Improving a minibinder against an SgcJ/EcaC family oxidoreductase

The target is an SgcJ/EcaC family oxidoreductase from Actinomycetes, possibly a single domain of it, and the binder is an 85-residue miniprotein. All structures and changes in binding described here are computed predictions, not laboratory observations.

Target sequence: MSTREQDIAAIERLVRDAARLQSDVDGFTGLLTEDAVIVNFGGRVVRGRAEIAEAMRQALASPLADVITENELEDIRFPRPDVALVGFVKHVSDRRDPKVRGAELEQRGRSTFVLVKEDGRWLVSYAQTTPIRA

Starting design: GAAERRVAELREMSEAIETDEEAKEFKRQAKAFIRKLERRLAELEALGLGGEDNPEWKAVDDNLVAAKKLLNTVYVRYPGVFYSI

Folding the sequences together gives this model.
Amino acid sequence: MSTREQDIAAIERLVRDAARLQSDVDGFTGLLTEDAVIVNFGGRVVRGRAEIAEAMRQALASPLADVITENELEDIRFPRPDVALVGFVKHVSDRRDPKVRGAELEQRGRSTFVLVKEDGRWLVSYAQTTPIRA
Amino acid sequence: GAAERRVAELREMSEAIETDEEAKEFKRQAKAFIRKLERRLAELEALGLGGEDNPEWKAVDDNLVAAKKLLNTVYVRYPGVFYSI
């Protein structure tokens, strides 16, 4: 398997793992660089692996633990050998109690990961999701 | 009533949130109010006055639902969205 084929396979795994690990704080943050940045649907920015872990713990201790997502990979581009741009559609299943749910969540978002390869491992350096409005 | 006015105050506060610190303060106040209403429902139920047929119980429950909806909304925005949304 070529280096490019190995990178694509690893990145495909990483995108699946990002969804699979959404309720495993250590597992998910293990996919990130130390200085990673995540920008959410509402434009809130969380900077740093530790800060992201804390934000995840808070969400998982709330009804947001019942918001499940799956990733549909669309595109992988390599502008540099150790940098990848990944596009995917995030599908949202909102399983919160409808009686108290409050604001609706968009059913889909278009997500971008900026990945860097560090010591042979692809890691998420920057992630941003734009809601897809119906 | 006092509870309805409090829900209206919380709603205005939630709409004015611009920072993580303001969101934390809102969550603190909303949770305190929710606990107060839950205690009131428990008191009414202990007295045999629970249920949707009792106007007092219903009014307290309506305010509880409204406050929980506001709190859920703030969790979605601050810091409720991670990679999963």

The starting design meets the target mainly through its third helix. Binder Val65, Lys68, Lys69, Asn72 and Thr73 line the target loop running from Arg96 to Ala103. Binder Asp61 and Asp20 form salt bridges with target Lys99 and Arg44, respectively, and the binder's C-terminal tail touches target Gln22, Phe41, Ala55 and Met56. Each mutant is made from and compared with the best design so far, called the reference.

1. D20R is predicted to weaken binding. Asp20, on the binder's second helix, pairs with target Arg44, whereas the mutant cannot be placed reliably on the target. A likely reason is that arginine turns an attraction between opposite charges into a repulsion. The starting design remains the reference.

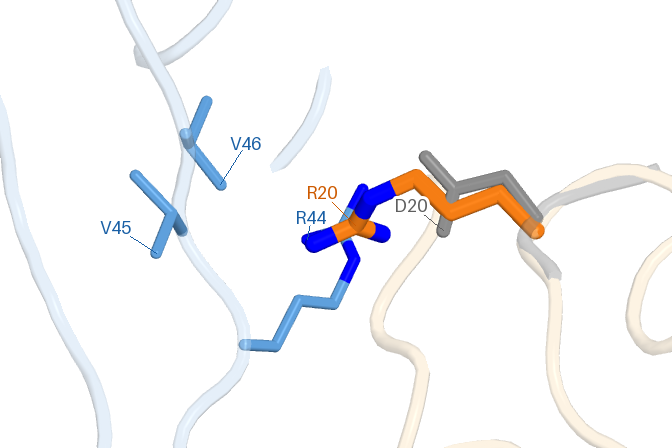
D20R overlaid on the earlier pose, with the old side chain in gray, the new one in orange and target Arg44, Val45 and Val46 in blue. The close-ups each come from a single predicted structure, whose polar contacts are dashed; the text goes by what most predictions agree on, which may be fewer bonds.

2. G80D is predicted to be neutral and is not kept. Gly80, at the start of the binder's tail, only grazes target Ala59 and Leu64. Aspartate makes similarly faint contact with target Asn40, Ala55, Gln58 and Ala59, and apparently finds no partner for its charge.

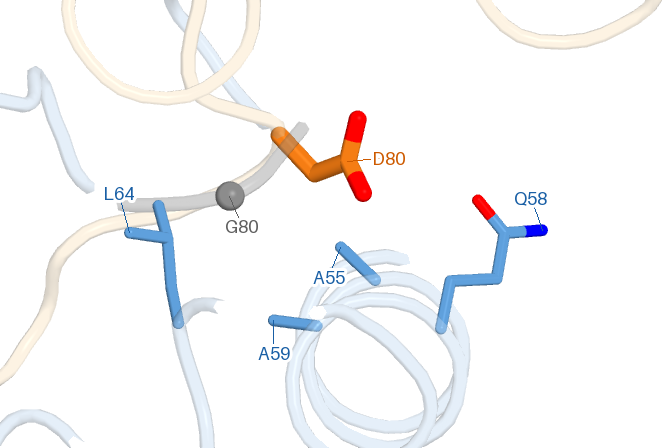
G80D with target Ala55, Gln58, Ala59 and Leu64.

3. K69E and N72D together are expected to hurt. In the reference, binder Lys69 rests against target Val100 and Gly102, while binder Asn72 hydrogen-bonds to target Arg96 and the Val100 backbone. The mutant has no dependable binding geometry. Aspartate cannot donate a hydrogen bond as the asparagine side chain does, which may matter, but the two changes cannot be judged separately. Both are dropped.

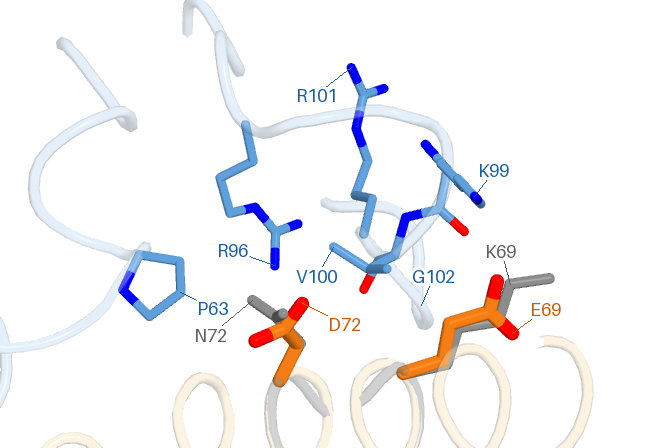
K69E and N72D overlaid on the earlier pose, with target Pro63, Arg96, Lys99, Val100, Arg101 and Gly102.

4. P79Y comes out ahead in the prediction and becomes the reference. Proline, at the end of the binder's third helix, touches target Arg44; tyrosine lies against target Gln58 and Ala59 instead. The backbones of binder Arg77 and Tyr78 gain hydrogen bonds to target Asn40 and Arg44, respectively, and binder Lys27 gains one to target Gln58. The benefit could come from the new ring or from freeing the backbone of proline's constraint.

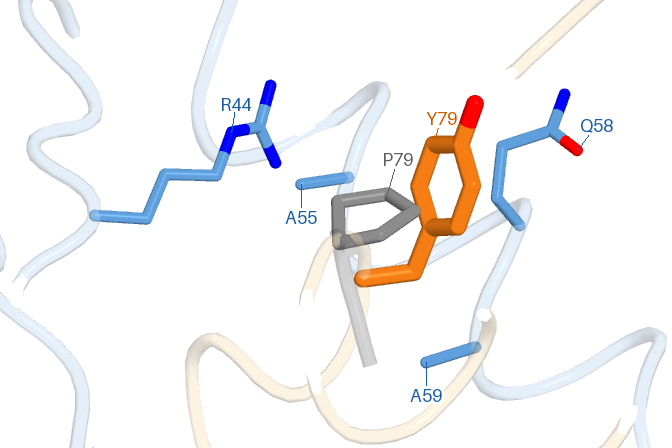
P79Y with target Arg44, Ala55, Gln58 and Ala59.

5. Y79E is predicted to be harmless, with no gain. Glutamate keeps the contact with target Ala59 and trades that with Gln58 for a salt bridge to Arg44, while binder Lys27 loses its hydrogen bond. That such different side chains fare alike suggests that removing proline is what counts here. Tyr79 stays.

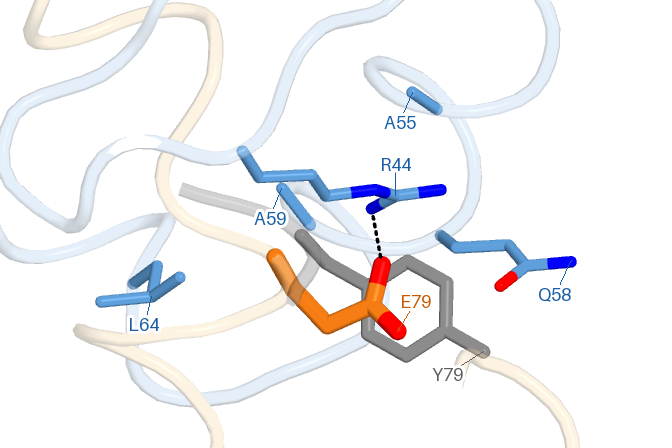
Y79E with target Arg44, Ala55, Gln58, Ala59 and Leu64.

6. Y78I leaves predicted binding about the same, so Tyr78 stays. Both residues lean on target Arg44 and hydrogen-bond to it through their own backbone, an arrangement that does not seem to require an aromatic ring.

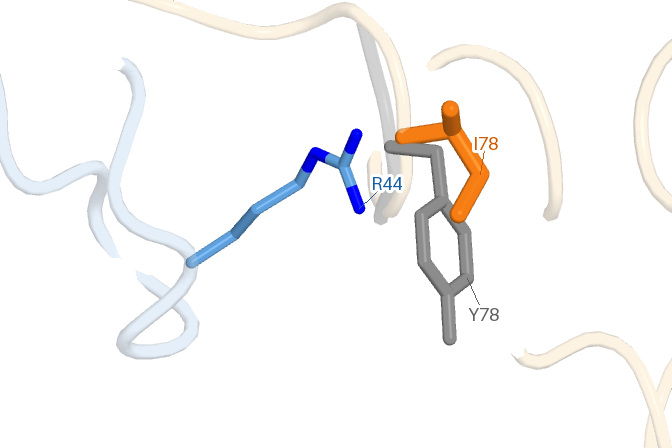
Y78I with target Arg44.

7. I85V is expected neither to help nor to hurt, and is set aside. In this reference the binder's last residue merely brushes target Lys90 and Thr129, and valine holds no consistent contact. There is probably little to lose by shortening so loosely engaged a side chain.

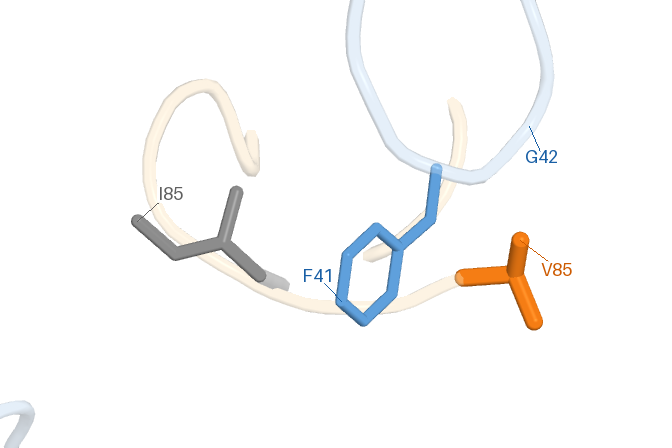
I85V, with the old binder overlaid on the new pose, beside target Phe41 and Gly42.

8. Y75F comes out level in the prediction. Either ring sits against target Ser62 and Leu64, so the hydroxyl appears dispensable. A new contact between binder Tyr83 and target Leu64 brings no evident advantage, and Tyr75 is retained.

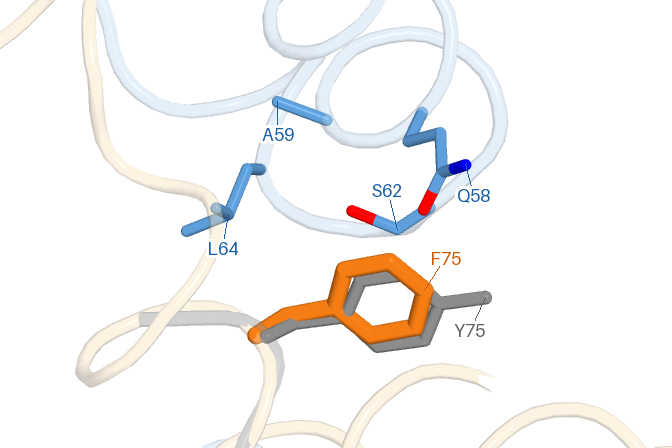
Y75F with target Gln58, Ala59, Ser62 and Leu64.

9. G80W is predicted to strengthen binding and is carried forward. Where glycine scarcely reaches target Asn40 and Leu64, tryptophan settles among target Phe41, Leu64, Val67, Val92 and Leu105, and its backbone hydrogen-bonds to that of Phe41. The backbones of binder Tyr78 and Phe82 also gain bonds to target Asn40 and Lys90, respectively. Filling this hydrophobic pocket plausibly anchors the tail, as the small, charged aspartate could not, and outweighs the loss of binder Asn72's bond to target Arg96.

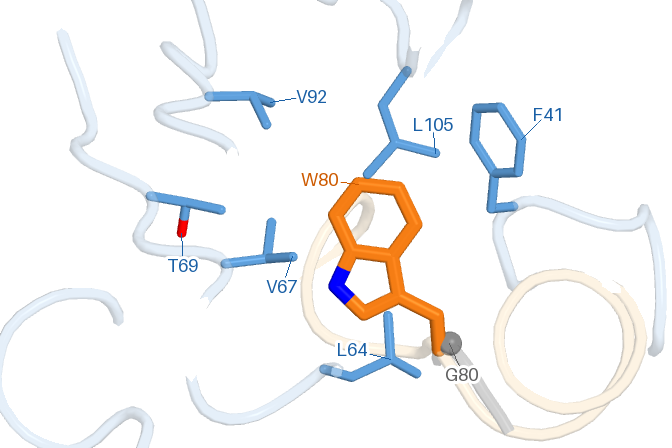
G80W with target Phe41, Leu64, Val67, Thr69, Val92 and Leu105.

10. Y83E is predicted to be deleterious. In the current reference, binder Tyr83 lies among target Phe41, Val92, Gly109, Thr129 and Pro131 and hydrogen-bonds to the Arg108 backbone. Glutamate keeps a backbone bond to target Thr129 but otherwise engages only Asn40 and Phe41. A carboxylate is probably a poor substitute for a ring in this largely nonpolar site, and Tyr83 stays.

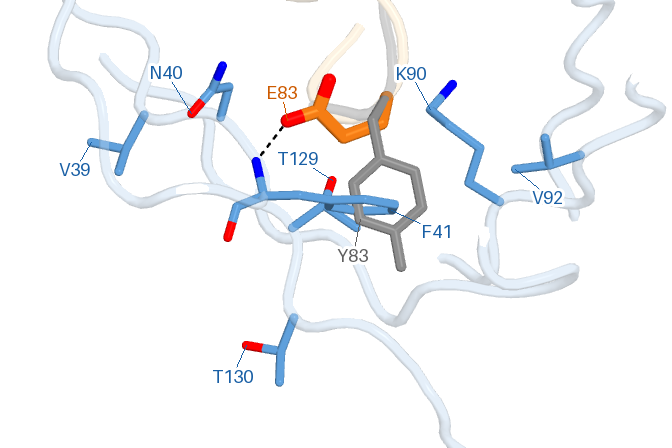
Y83E with target Val39, Asn40, Phe41, Lys90, Val92, Thr129 and Thr130.

11. Y83R comes out behind in the prediction and is discarded. Arginine leaves the tyrosine's site to hydrogen-bond with target Ser23 and the backbones of Gln22, Leu64, Ala65 and Val67. The binder shifts, and its Tyr78 and Trp80 lose their backbone bonds to target Asn40 and Phe41. The new polar contacts apparently cannot repay the lost ring packing and backbone pairing.

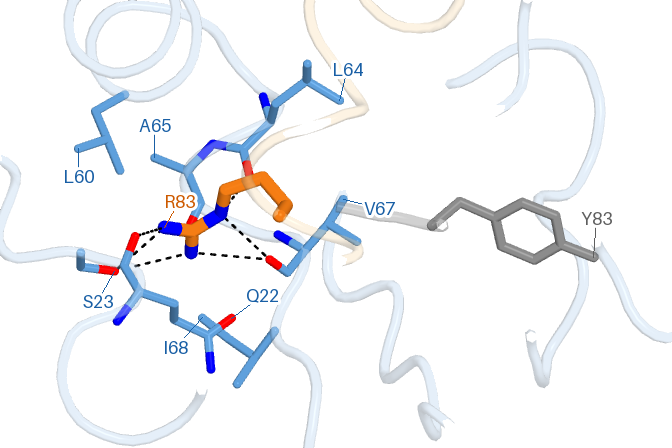
Y83R, with the old binder overlaid on the new pose, among target Gln22, Ser23, Leu60, Leu64, Ala65 and Val67.

12. Combining D20Y with W80I is predicted to be harmful. Binder Tyr20 touches target Arg44 and hydrogen-bonds to Gln58, but the salt bridge is gone. Binder Ile80 still meets target Phe41 and Leu64, yet no longer packs against Val67, Val92 or Leu105 or pairs with the Phe41 backbone. The missing charge, the emptier pocket or both could be responsible. Neither change is kept.

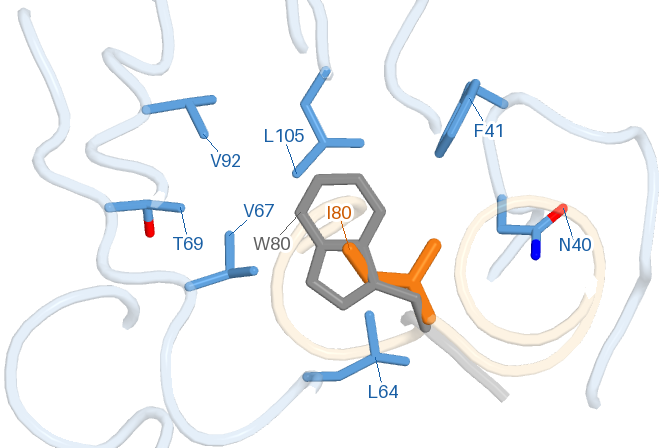
W80I with target Asn40, Phe41, Leu64, Val67, Val92 and Leu105.

13. R77Y with I85A is expected to help, and both enter the reference. Binder Tyr77 preserves arginine's backbone bond to target Asn40 and adds packing against Phe41, Gly42 and Ala103. Binder Ile85 by now sits against target Phe28, Ile38 and Met56; alanine keeps only Phe28 of these, but its backbone bonds to Asn71 as well as Lys90. Binder Thr73 and Val76 also gain contact with target Ala103. The added ring and a more easily seated tail end may each contribute, though this mutant cannot separate them.

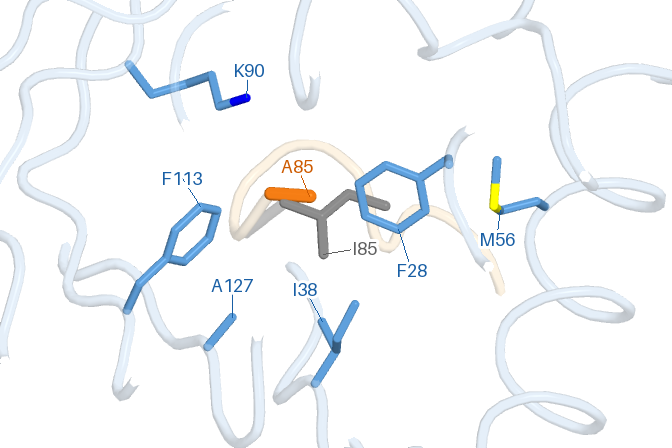
I85A with target Phe28, Ile38, Met56, Lys90, Phe113 and Ala127.

14. S84Y is predicted to weaken binding, so Ser84 stays. The serine hydrogen-bonds to the backbones of target Val39 and Thr129 and touches Gln128. Tyrosine lies against target Thr69 and Lys90 instead, and binder Tyr78, Trp80 and Phe82 each give up a backbone bond. The ring is probably too large for the serine's niche and pushes the tail out of register.

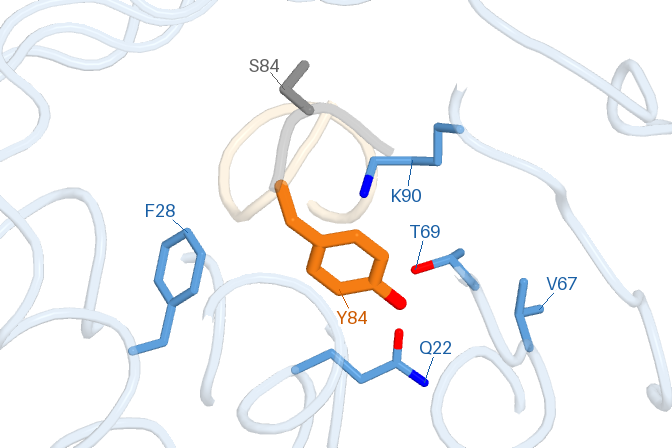
S84Y, with the old binder overlaid on the new pose, among target Gln22, Phe28, Val67, Thr69 and Lys90.

15. F82M is predicted to be beneficial and is adopted. Methionine retains phenylalanine's contacts with target Gln22 and Met56 and its backbone bond to Lys90, and also reaches Phe28. Binder Ala85 gains contact with target Phe113. A flexible nonpolar chain may follow the shape of this site better than a rigid ring.

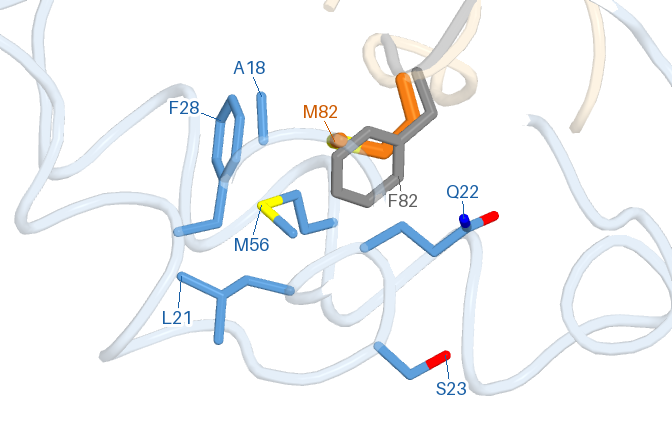
F82M with target Ala18, Leu21, Gln22, Ser23, Phe28 and Met56.

16. V76I is expected to hurt and is not kept. Both side chains contact target Phe41, Leu64, Ala103 and Leu105. Elsewhere, binder Thr73 loses its packing against target Ala103 and binder Val81 gains contact with target Asn40. The extra carbon may crowd a snug site, but the contacts do not clearly explain the result.

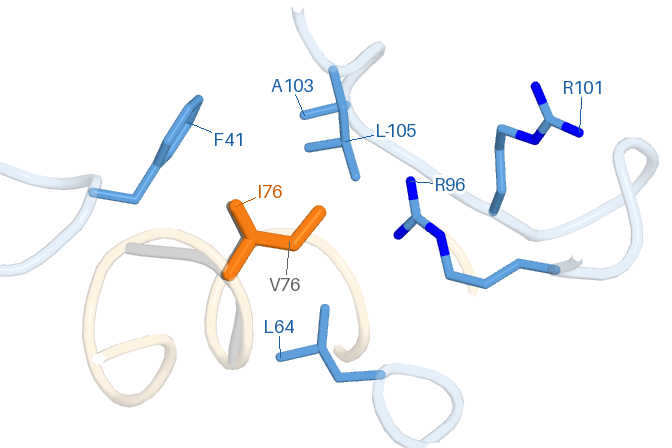
V76I with target Phe41, Leu64, Arg96, Arg101, Ala103 and Leu105.

17. For K68Q, the predicted effect is neutral. Lysine and glutamine both rest on target Val100, suggesting that this contact uses the side chain's carbons more than its charge. Binder Ser84 loses its bond to the target Thr129 backbone without evident cost. The reference keeps Lys68.

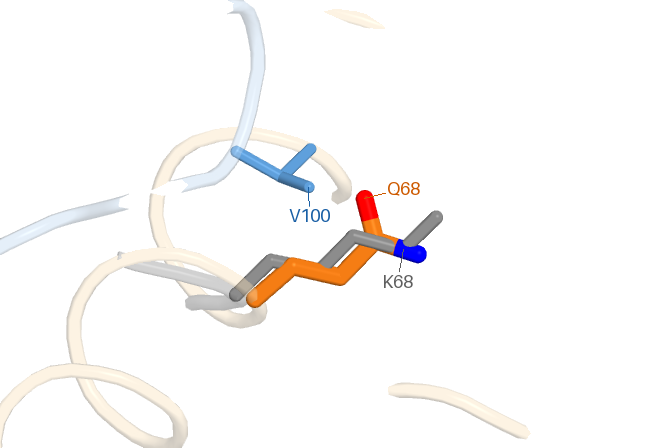
K68Q with target Val100.

The best design is mutant 15, which carries R77Y, P79Y, G80W, F82M and I85A. It comes out far ahead of the starting design in the prediction, and its interface is modelled with confidence.

Final design: GAAERRVAELREMSEAIETDEEAKEFKRQAKAFIRKLERRLAELEALGLGGEDNPEWKAVDDNLVAAKKLLNTVYVYYYWVMYSA

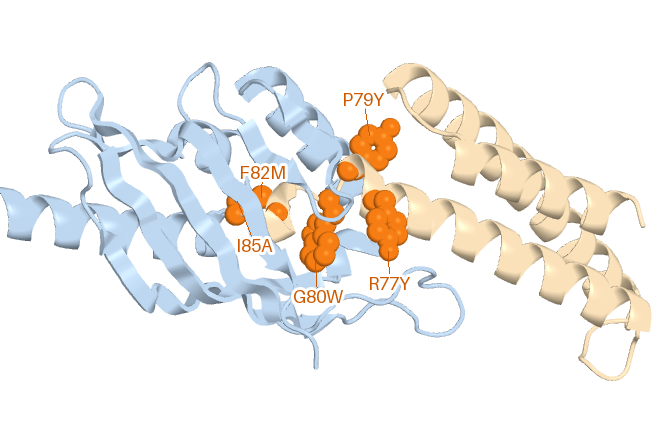
The whole final complex, with the target in pale blue, the binder in pale orange and side chains that differ from the start as orange spheres.

The predictions favor a binder whose tail fills the target's hydrophobic sites while its backbone hydrogen-bonds to target Asn40, Phe41, Lys90 and Thr129. That means a large aromatic residue, tryptophan, at binder position 80, a flexible nonpolar methionine at 82, tyrosine at 83 and a small hydrogen-bonding serine at 84. Tyrosine at 77 and alanine at 85 are favored as a pair. Along the binder's helices, the predictions support valine at 76, aspartate at 20 opposite target Arg44, and keeping Lys69 and Asn72 against the target loop around Val100.

Binder positions 68, 75 and 78 tolerate the substitutions tried, and 79 does about as well with glutamate as with tyrosine. The predictions argue against proline at 79, charged residues at 83 and added bulk at 76 or 84. They also disfavor arginine at 20, acidic residues at 69 and 72 together, and shrinking Trp80 while giving up the Asp20 salt bridge.